# Designing a minibinder against CheD from Chloroflexota

The target is a probable chemoreceptor glutamine deamidase, CheD, from Chloroflexota, and the sequence used may be one domain of the protein.

Target sequence: MVGTTLNSLVVGLGELKYADQPGEELTCLGLGSCVAVSAWDRINKQGAMAHVVLPECNPGREPSPKFADIAVPELIENLKKMGAVPSRLEIKLVGGAHMTPASAPGIPAMRIGDRNIEAVKAQLKKLGLRAKAENLGGNNGRTVRLDVESGRVTVVIAGTELTNL

The starting binder, 85 residues long: NKEEEKSIDILKDGEPKYAEAQAFLQNFYNFLIVFLKLSDKEANKKYDEAAKIVKRGIKKGLSLEELRKVLIEKMKKAQEEAERQ

Computed backbone of the complex, before any changes:
Amino acid sequence: MVGTTLNSLVVGLGELKYADQPGEELTCLGLGSCVAVSAWDRINKQGAMAHVVLPECNPGREPSPKFADIAVPELIENLKKMGAVPSRLEIKLVGGAHMTPASAPGIPAMRIGDRNIEAVKAQLKKLGLRAKAENLGGNNGRTVRLDVESGRVTVVIAGTELTNL
Amino acid sequence: NKEEEKSIDILKDGEPKYAEAQAFLQNFYNFLIVFLKLSDKEANKKYDEAAKIVKRGIKKGLSLEELRKVLIEKMKKAQEEAERQ
Repeated sequence: MVGTTLNSLVVGLGELKYADQPGEELTCLGLGSCVAVSAWDRINKQGAMAHVVLPECNPGREPSPKFADIAVPELIENLKKMGAVPSRLEIKLVGGAHMTPASAPGIPAMRIGDRNIEAVKAQLKKLGLRAKAENLGGNNGRTVRLDVESGRVTVVIAGTELTNL
Repeated sequence: NKEEEKSIDILKDGEPKYAEAQAFLQNFYNFLIVFLKLSDKEANKKYDEAAKIVKRGIKKGLSLEELRKVLIEKMKKAQEEAERQ
């Protein structure tokens, strides 16, 4: 009954998505070591989300938005093309967990989540931007949703803990 | 639009019980790319196989711990294959 049905746009691994209509929602499901970068223009009610998988595009790999050094600049540039003003963007970061268990002998402890966080923040800094809020690190999967009309970012951790950023 | 997501596992939107399984799959993917240095094509193929197994395991009622163990075994197998090549 209260029942505005949100049109949920899932942002898959290494994808960028944009939304600007009331009732639209951008979502990254099940963030482990990946980092979701959300950006929202309060005036234009325009939202964007990147699902960053890896910290940087090393030489020899094809450029792709799965890398922070491609995704973050591209996310901001595309918002600008839609009419958003970068200095006005509310940027929030979610994810970057460490999911590799210590009980997996022979599998190295890769802290890709930490590297993704560092890379995303470095790219934002190069653009003169910084996150307004963060929910990063730890050992639990997260789901993040950005409500395009309100700019509210909601994080669900391990299926039970809900935090508004 | 008709564009489908590349063979990335598609879990129900808003289902918290699947979020941890998706996070395990993301960790598996990162292992393939970063540690094993597989090409995108090879990593995507192995990811798609793992995602299907995880999806079937969820339907069969496997616990999150059982699913984690399945993915750890797939990591070990992929590592052995990469070292032989």

The site consists mostly of target loops: the glycine-rich stretch from L29 to C34, a largely nonpolar run from M99 to M110, and a segment carrying positively charged R61 and K66. The binder lays its second helix across them.

All structures here are computed, and the outcomes reflect predicted interface quality rather than measured affinity. Each trial is compared with the template, meaning the best design so far.

## Trial 1: A23D, F31Y and Q79A

Changing A to D at position 23, F to Y at 31 and Q to A at 79 gives a poorer predicted binder. In the template, binder A23 makes a backbone hydrogen bond with target G30, F31 rests against target I107 and M110, and Q79, in helix 4, only grazes the target.

The variant cannot be placed reliably, so there are no new contacts to interpret. A charge crowded against the target backbone or a hydroxyl in a greasy patch could be costly, but neither is tested separately.

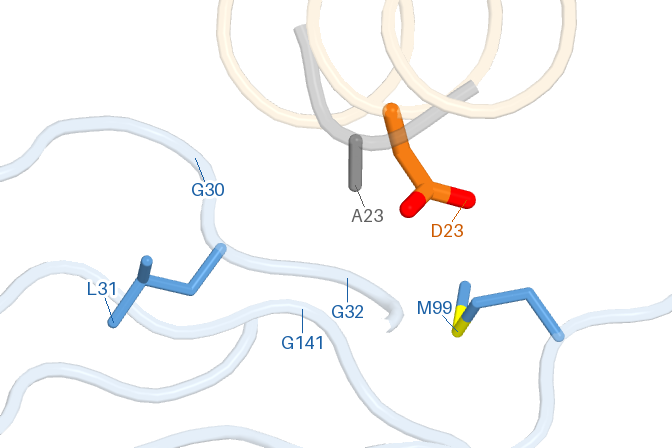
A to D at binder position 23 near target G30, G32 and M99, with the old side chain gray, the new one orange and target residues blue. Dashes in these pictures mark polar contacts in a single prediction; only those that persist from model to model count as bonds in the text.

## Trial 2: K37Y and D40N

The design ranks lower with K to Y at position 37 and D to N at 40. Binder K37, in a loop, just brushes target R61, while D40, in helix 3, forms salt bridges with target R61 and K66. Again the model finds no trustworthy placement. Losing the negative charge is a plausible cause, although the tyrosine may contribute.

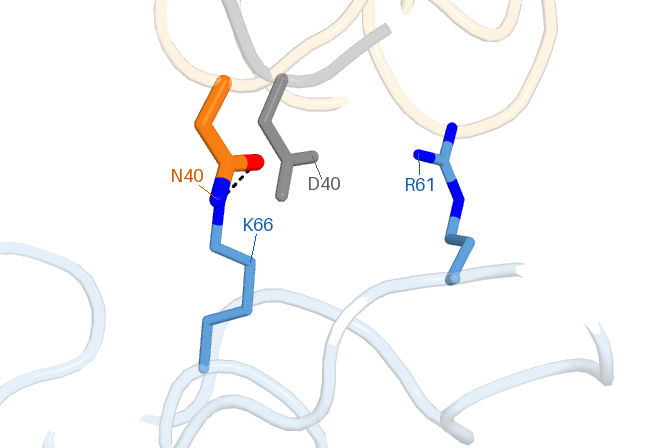
D to N at binder position 40, with target R61 and K66.

## Trial 3: N27F

N to F at position 27 leaves the ranking about the same. Binder N27, in helix 2, touches target M99 and hydrogen-bonds to T100. Phenylalanine gives up that bond and lies against target T100, I107 and M110, perhaps an even exchange of polar for nonpolar contact. The template keeps asparagine.

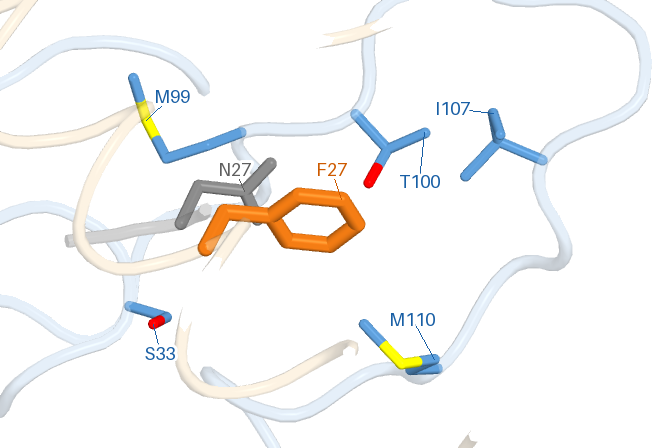
N to F at binder position 27, with target M99, T100, I107 and M110.

## Trial 4: P16V

Substituting P to V at position 16 makes no real difference to predicted binding. Either residue, in binder helix 2, meets target G159, so valine seems to offer little new. The template is unchanged.

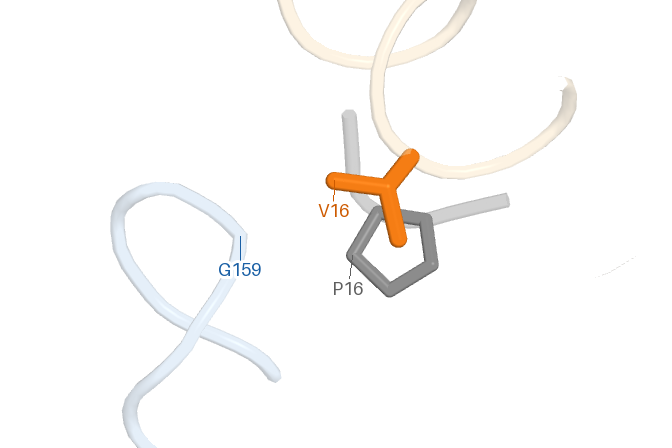
P to V at binder position 16, beside target G159.

## Trial 5: F35E

With F to E at position 35, the design ranks about level with the template. Glutamate touches target P108 and M110, just as the ring does. Its methylene groups may supply enough contact, suggesting that this helix 2 position needs no aromatic ring. The substitution is not kept.

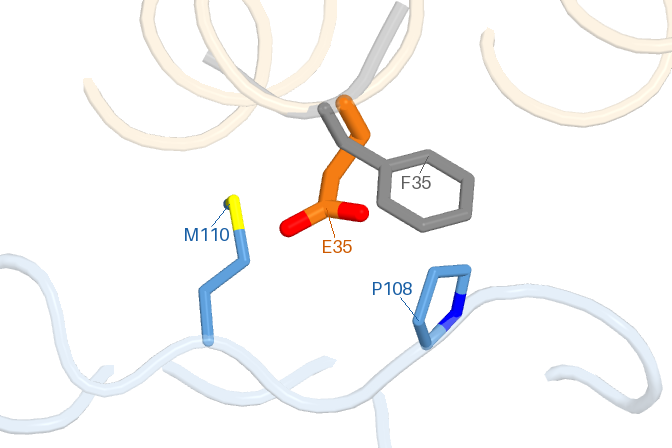
F to E at binder position 35, with target P108 and M110.

## Trial 6: I33M

I to M at position 33 yields a better predicted binder. Both residues sit in helix 2 against target L54 and R61, but the methionine variant adds a hydrogen bond from its backbone to R61. An unbranched, flexible side chain may let the arginine settle closer. This design becomes the template.

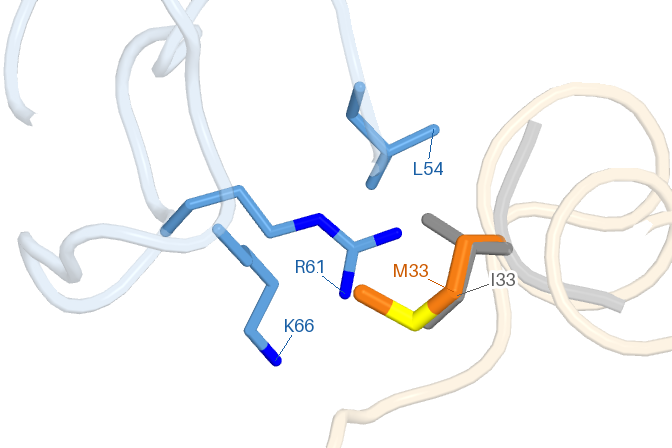
I to M at binder position 33, with target L54, R61 and K66.

## Trial 7: Q26E

Q to E at position 26 is expected neither to help nor to hurt. Binder Q26, midway along helix 2, hydrogen-bonds to target H51 and the backbone of G30 and G32. Glutamate keeps H51 and G32 but exchanges the G30 bond for bonds to the backbone of S33 and C34.

That fits the chemistry, since a carboxylate accepts hydrogen bonds from backbone NH groups but cannot donate as an amide does. The rearrangement brings no clear gain, and glutamine stays.

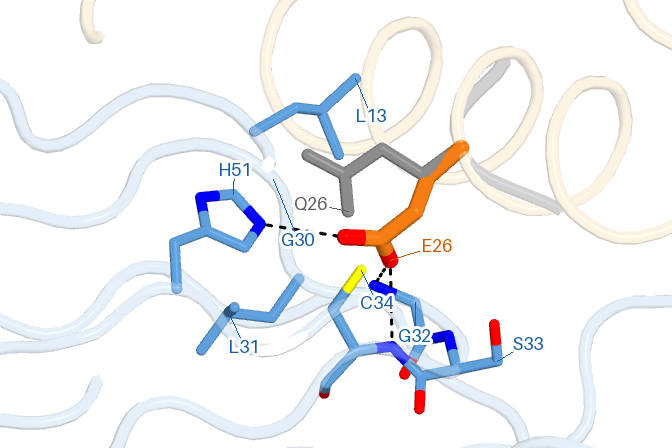
Q to E at binder position 26, with target G30 through C34 and H51.

## Trial 8: Y29H and K37H

Y to H at position 29, together with K to H at 37, is predicted to bind far more weakly. Binder Y29, in helix 2, leans on target V53 and hydrogen-bonds to K66. The shorter histidine loses the bond and scarcely reaches V53. Position 37 only skims target R61 either way, so tyrosine's loss is the likelier explanation, though it is not isolated.

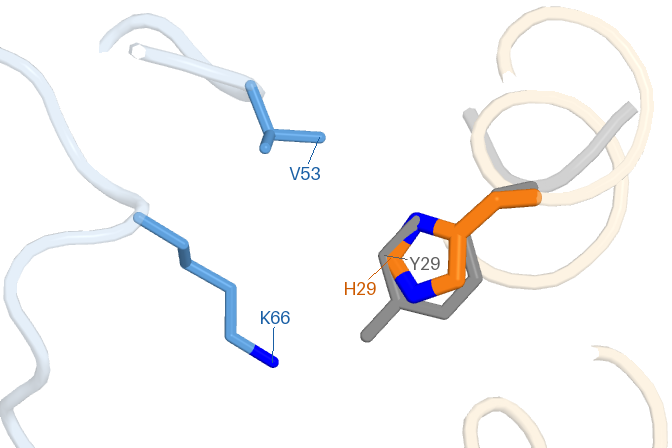
Y to H at binder position 29, with target V53 and K66.

## Trial 9: Q26E and N27F

Combining Q to E at position 26 with N to F at 27 ranks higher. Binder E26 hydrogen-bonds to target H51 and the backbone of G32 and C34. Where N27 now touches only target M99, F27 spreads across M99, T100, P101, I107 and M110.

Each substitution was neutral alone, although F27 was tried before M33 arrived. The ring may seat better beside the glutamate, or the current template may suit it more. Both enter the template.

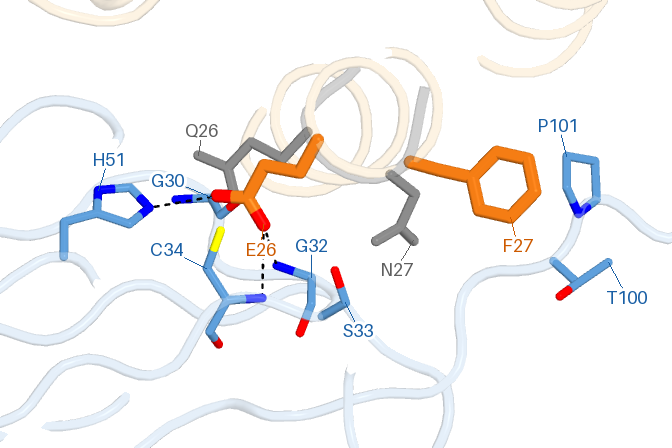
Q to E at binder position 26 and N to F at 27, with target G32, C34, H51, T100 and P101.

## Trial 10: E4K, F27Y and F31K

Together, E to K at position 4, F to Y at 27 and F to K at 31 are expected to hurt badly. Binder position 4, in helix 1, has no lasting target contact either way. Y27 retains only glancing contacts around target M99 and M110, in place of phenylalanine's broad fit. K31 keeps target I107, reaches M110 and hydrogen-bonds to the backbone of P108.

That new bond does not rescue the design. Adding a hydroxyl and a charge to this nonpolar patch probably costs more, though their shares cannot be separated.

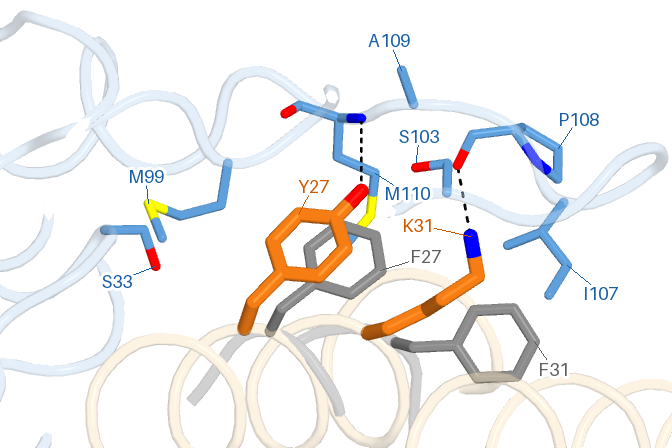
F to Y at binder position 27 and F to K at 31, with target M99 and I107 through M110.

## Trial 11: P16E and Q22T

A much poorer predicted binder results from P to E at position 16 and Q to T at 22. Binder P16 has no steady contact in this template, and E16 merely brushes target G159 and T160. T22 touches target G30, as glutamine does. Nearby, binder E20 loses its hydrogen bond to the backbone of target G141 and meets A158. These small shifts do not explain so large a drop.

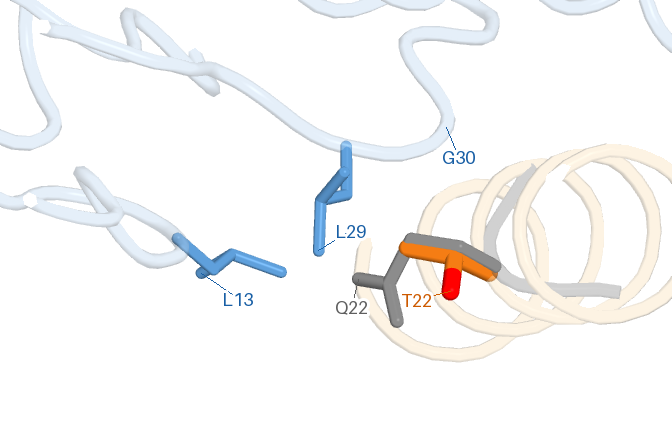
Q to T at binder position 22, with target L13, L29 and G30.

## Trial 12: Y29Q, V34W and Y47W

The design ranks far lower with Y to Q at position 29, V to W at 34 and Y to W at 47. Binder Q29 loses tyrosine's hydrogen bond to target K66 and most of its contact with L13 and V53. W34 keeps target I112 but trades M110 for P55 and R115. W47, in helix 3, still meets target L13.

Binder F27 also loses target I107, and D40 its salt bridge to K66. The bulky tryptophan at 34 may displace the helix, while the missing tyrosine echoes trial 8.

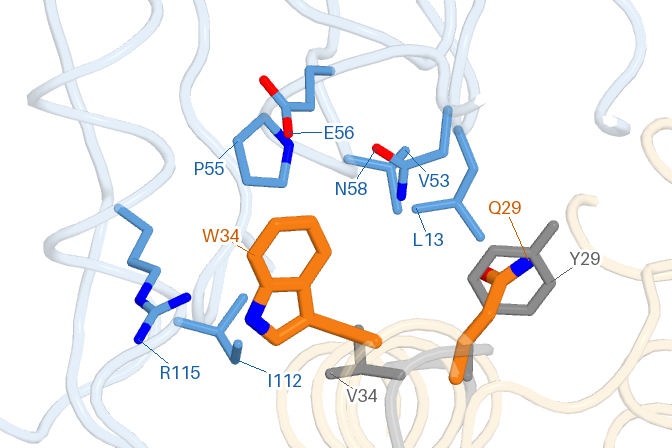
V to W at binder position 34 and Y to Q at 29, with target L13, V53, P55, I112 and R115.

## Trial 13: E5D, Q22G and E26A

E to D at position 5, Q to G at 22 and E to A at 26 are together predicted to weaken binding. Binder position 5 makes no steady target contact, and G22 hardly reaches target G30. A26 loses glutamate's hydrogen bonds to target G32, C34 and H51, and binder D40 again loses target K66. Removing that polar anchor is a likely cause, though glycine may also loosen the helix.

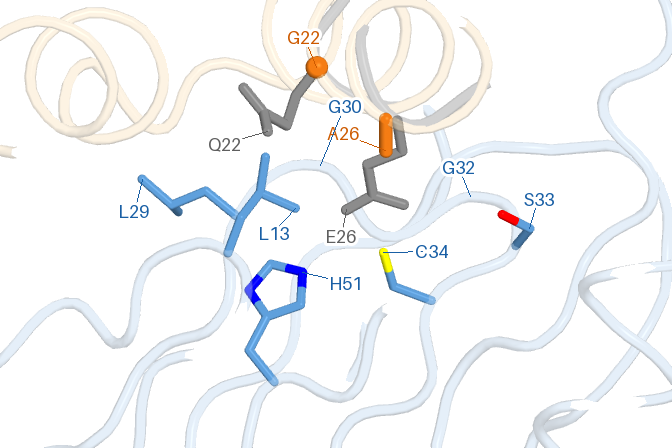
E to A at binder position 26 and Q to G at 22, with target G30, G32, C34 and H51.

## Trial 14: Q22L, A23T and K76R

With Q to L at position 22, A to T at 23 and K to R at 76, the design is predicted to bind more tightly. Binder L22 contacts target L29 instead of G30. T23 lacks alanine's backbone bond to target G30 but nestles against G30, G32 and M99. In helix 4, R76 gives up lysine's faint contact with target P105.

Binder E26 gains a bond to the backbone of target S33, while E20 loses G141 and F27 loses M99. A closer fit around the glycine-rich loop probably outweighs the losses, but no single substitution can be credited. All three carry forward.

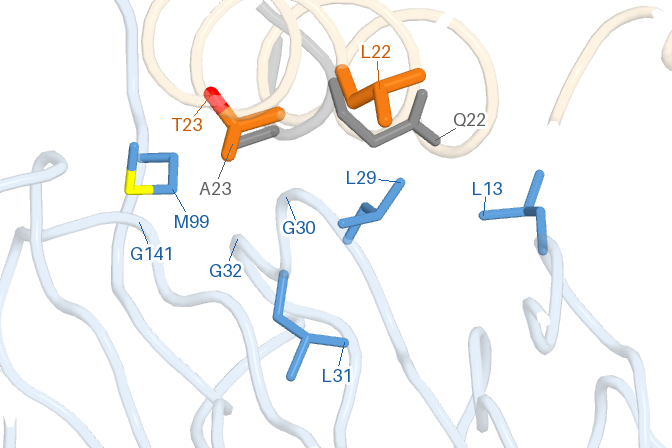
A to T at binder position 23 and Q to L at 22, with target L29, G30, G32 and M99.

## Trial 15: E26Q, F35E and D40N

Predicted binding is far weaker after E to Q at position 26, F to E at 35 and D to N at 40. Binder Q26 bonds to the backbone of target G30 and G32, losing glutamate's bonds to S33 and C34. E35 still touches target P108 and adds M110. N40 replaces the salt bridges to target R61 and K66 with a hydrogen bond to the backbone of E62.

Since E35 was tolerated earlier, suspicion falls on the lost charges at 26 and 40, though neither is tested alone on this template.

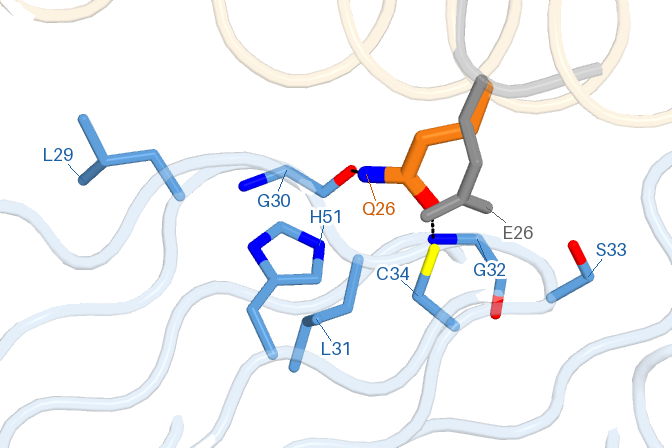
E to Q at binder position 26, with target G30 through C34 and H51.

## The final design

The best design comes from trial 14 and carries L22, T23, E26, F27, M33 and R76. It ranks far higher than the start, with a confidently predicted interface.

Final sequence: NKEEEKSIDILKDGEPKYAEALTFLEFFYNFLMVFLKLSDKEANKKYDEAAKIVKRGIKKGLSLEELRKVLIEKMRKAQEEAERQ

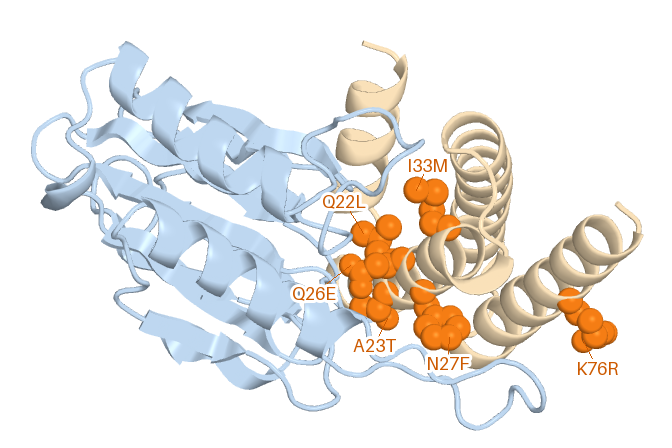
The final complex, with the target pale blue, the binder pale orange and side chains that differ from the start as orange spheres.

## What this target wants

The predictions favor an interface carried by binder helix 2. Glutamate at 26 accepts hydrogen bonds from target G32 to C34, and is favored when paired with phenylalanine at 27. That ring and binder F31 cover target I107 and M110. Leucine at 22 and compact threonine at 23 fit along the glycine-rich loop.

Farther along, the models favor methionine at 33 against target L54 and R61, the only gain traced to a single substitution. They also support keeping tyrosine at 29 to reach target V53 and K66, a modest nonpolar residue at 34 beside I112, and aspartate at 40 to pair with R61 and K66. Binder position 35 appears more forgiving.

The changes to avoid, all inferred from combined substitutions, are adding polarity at 27 or 31, replacing the tyrosine at 29, enlarging 34, placing a charge at 23, truncating 26 and neutralizing 40.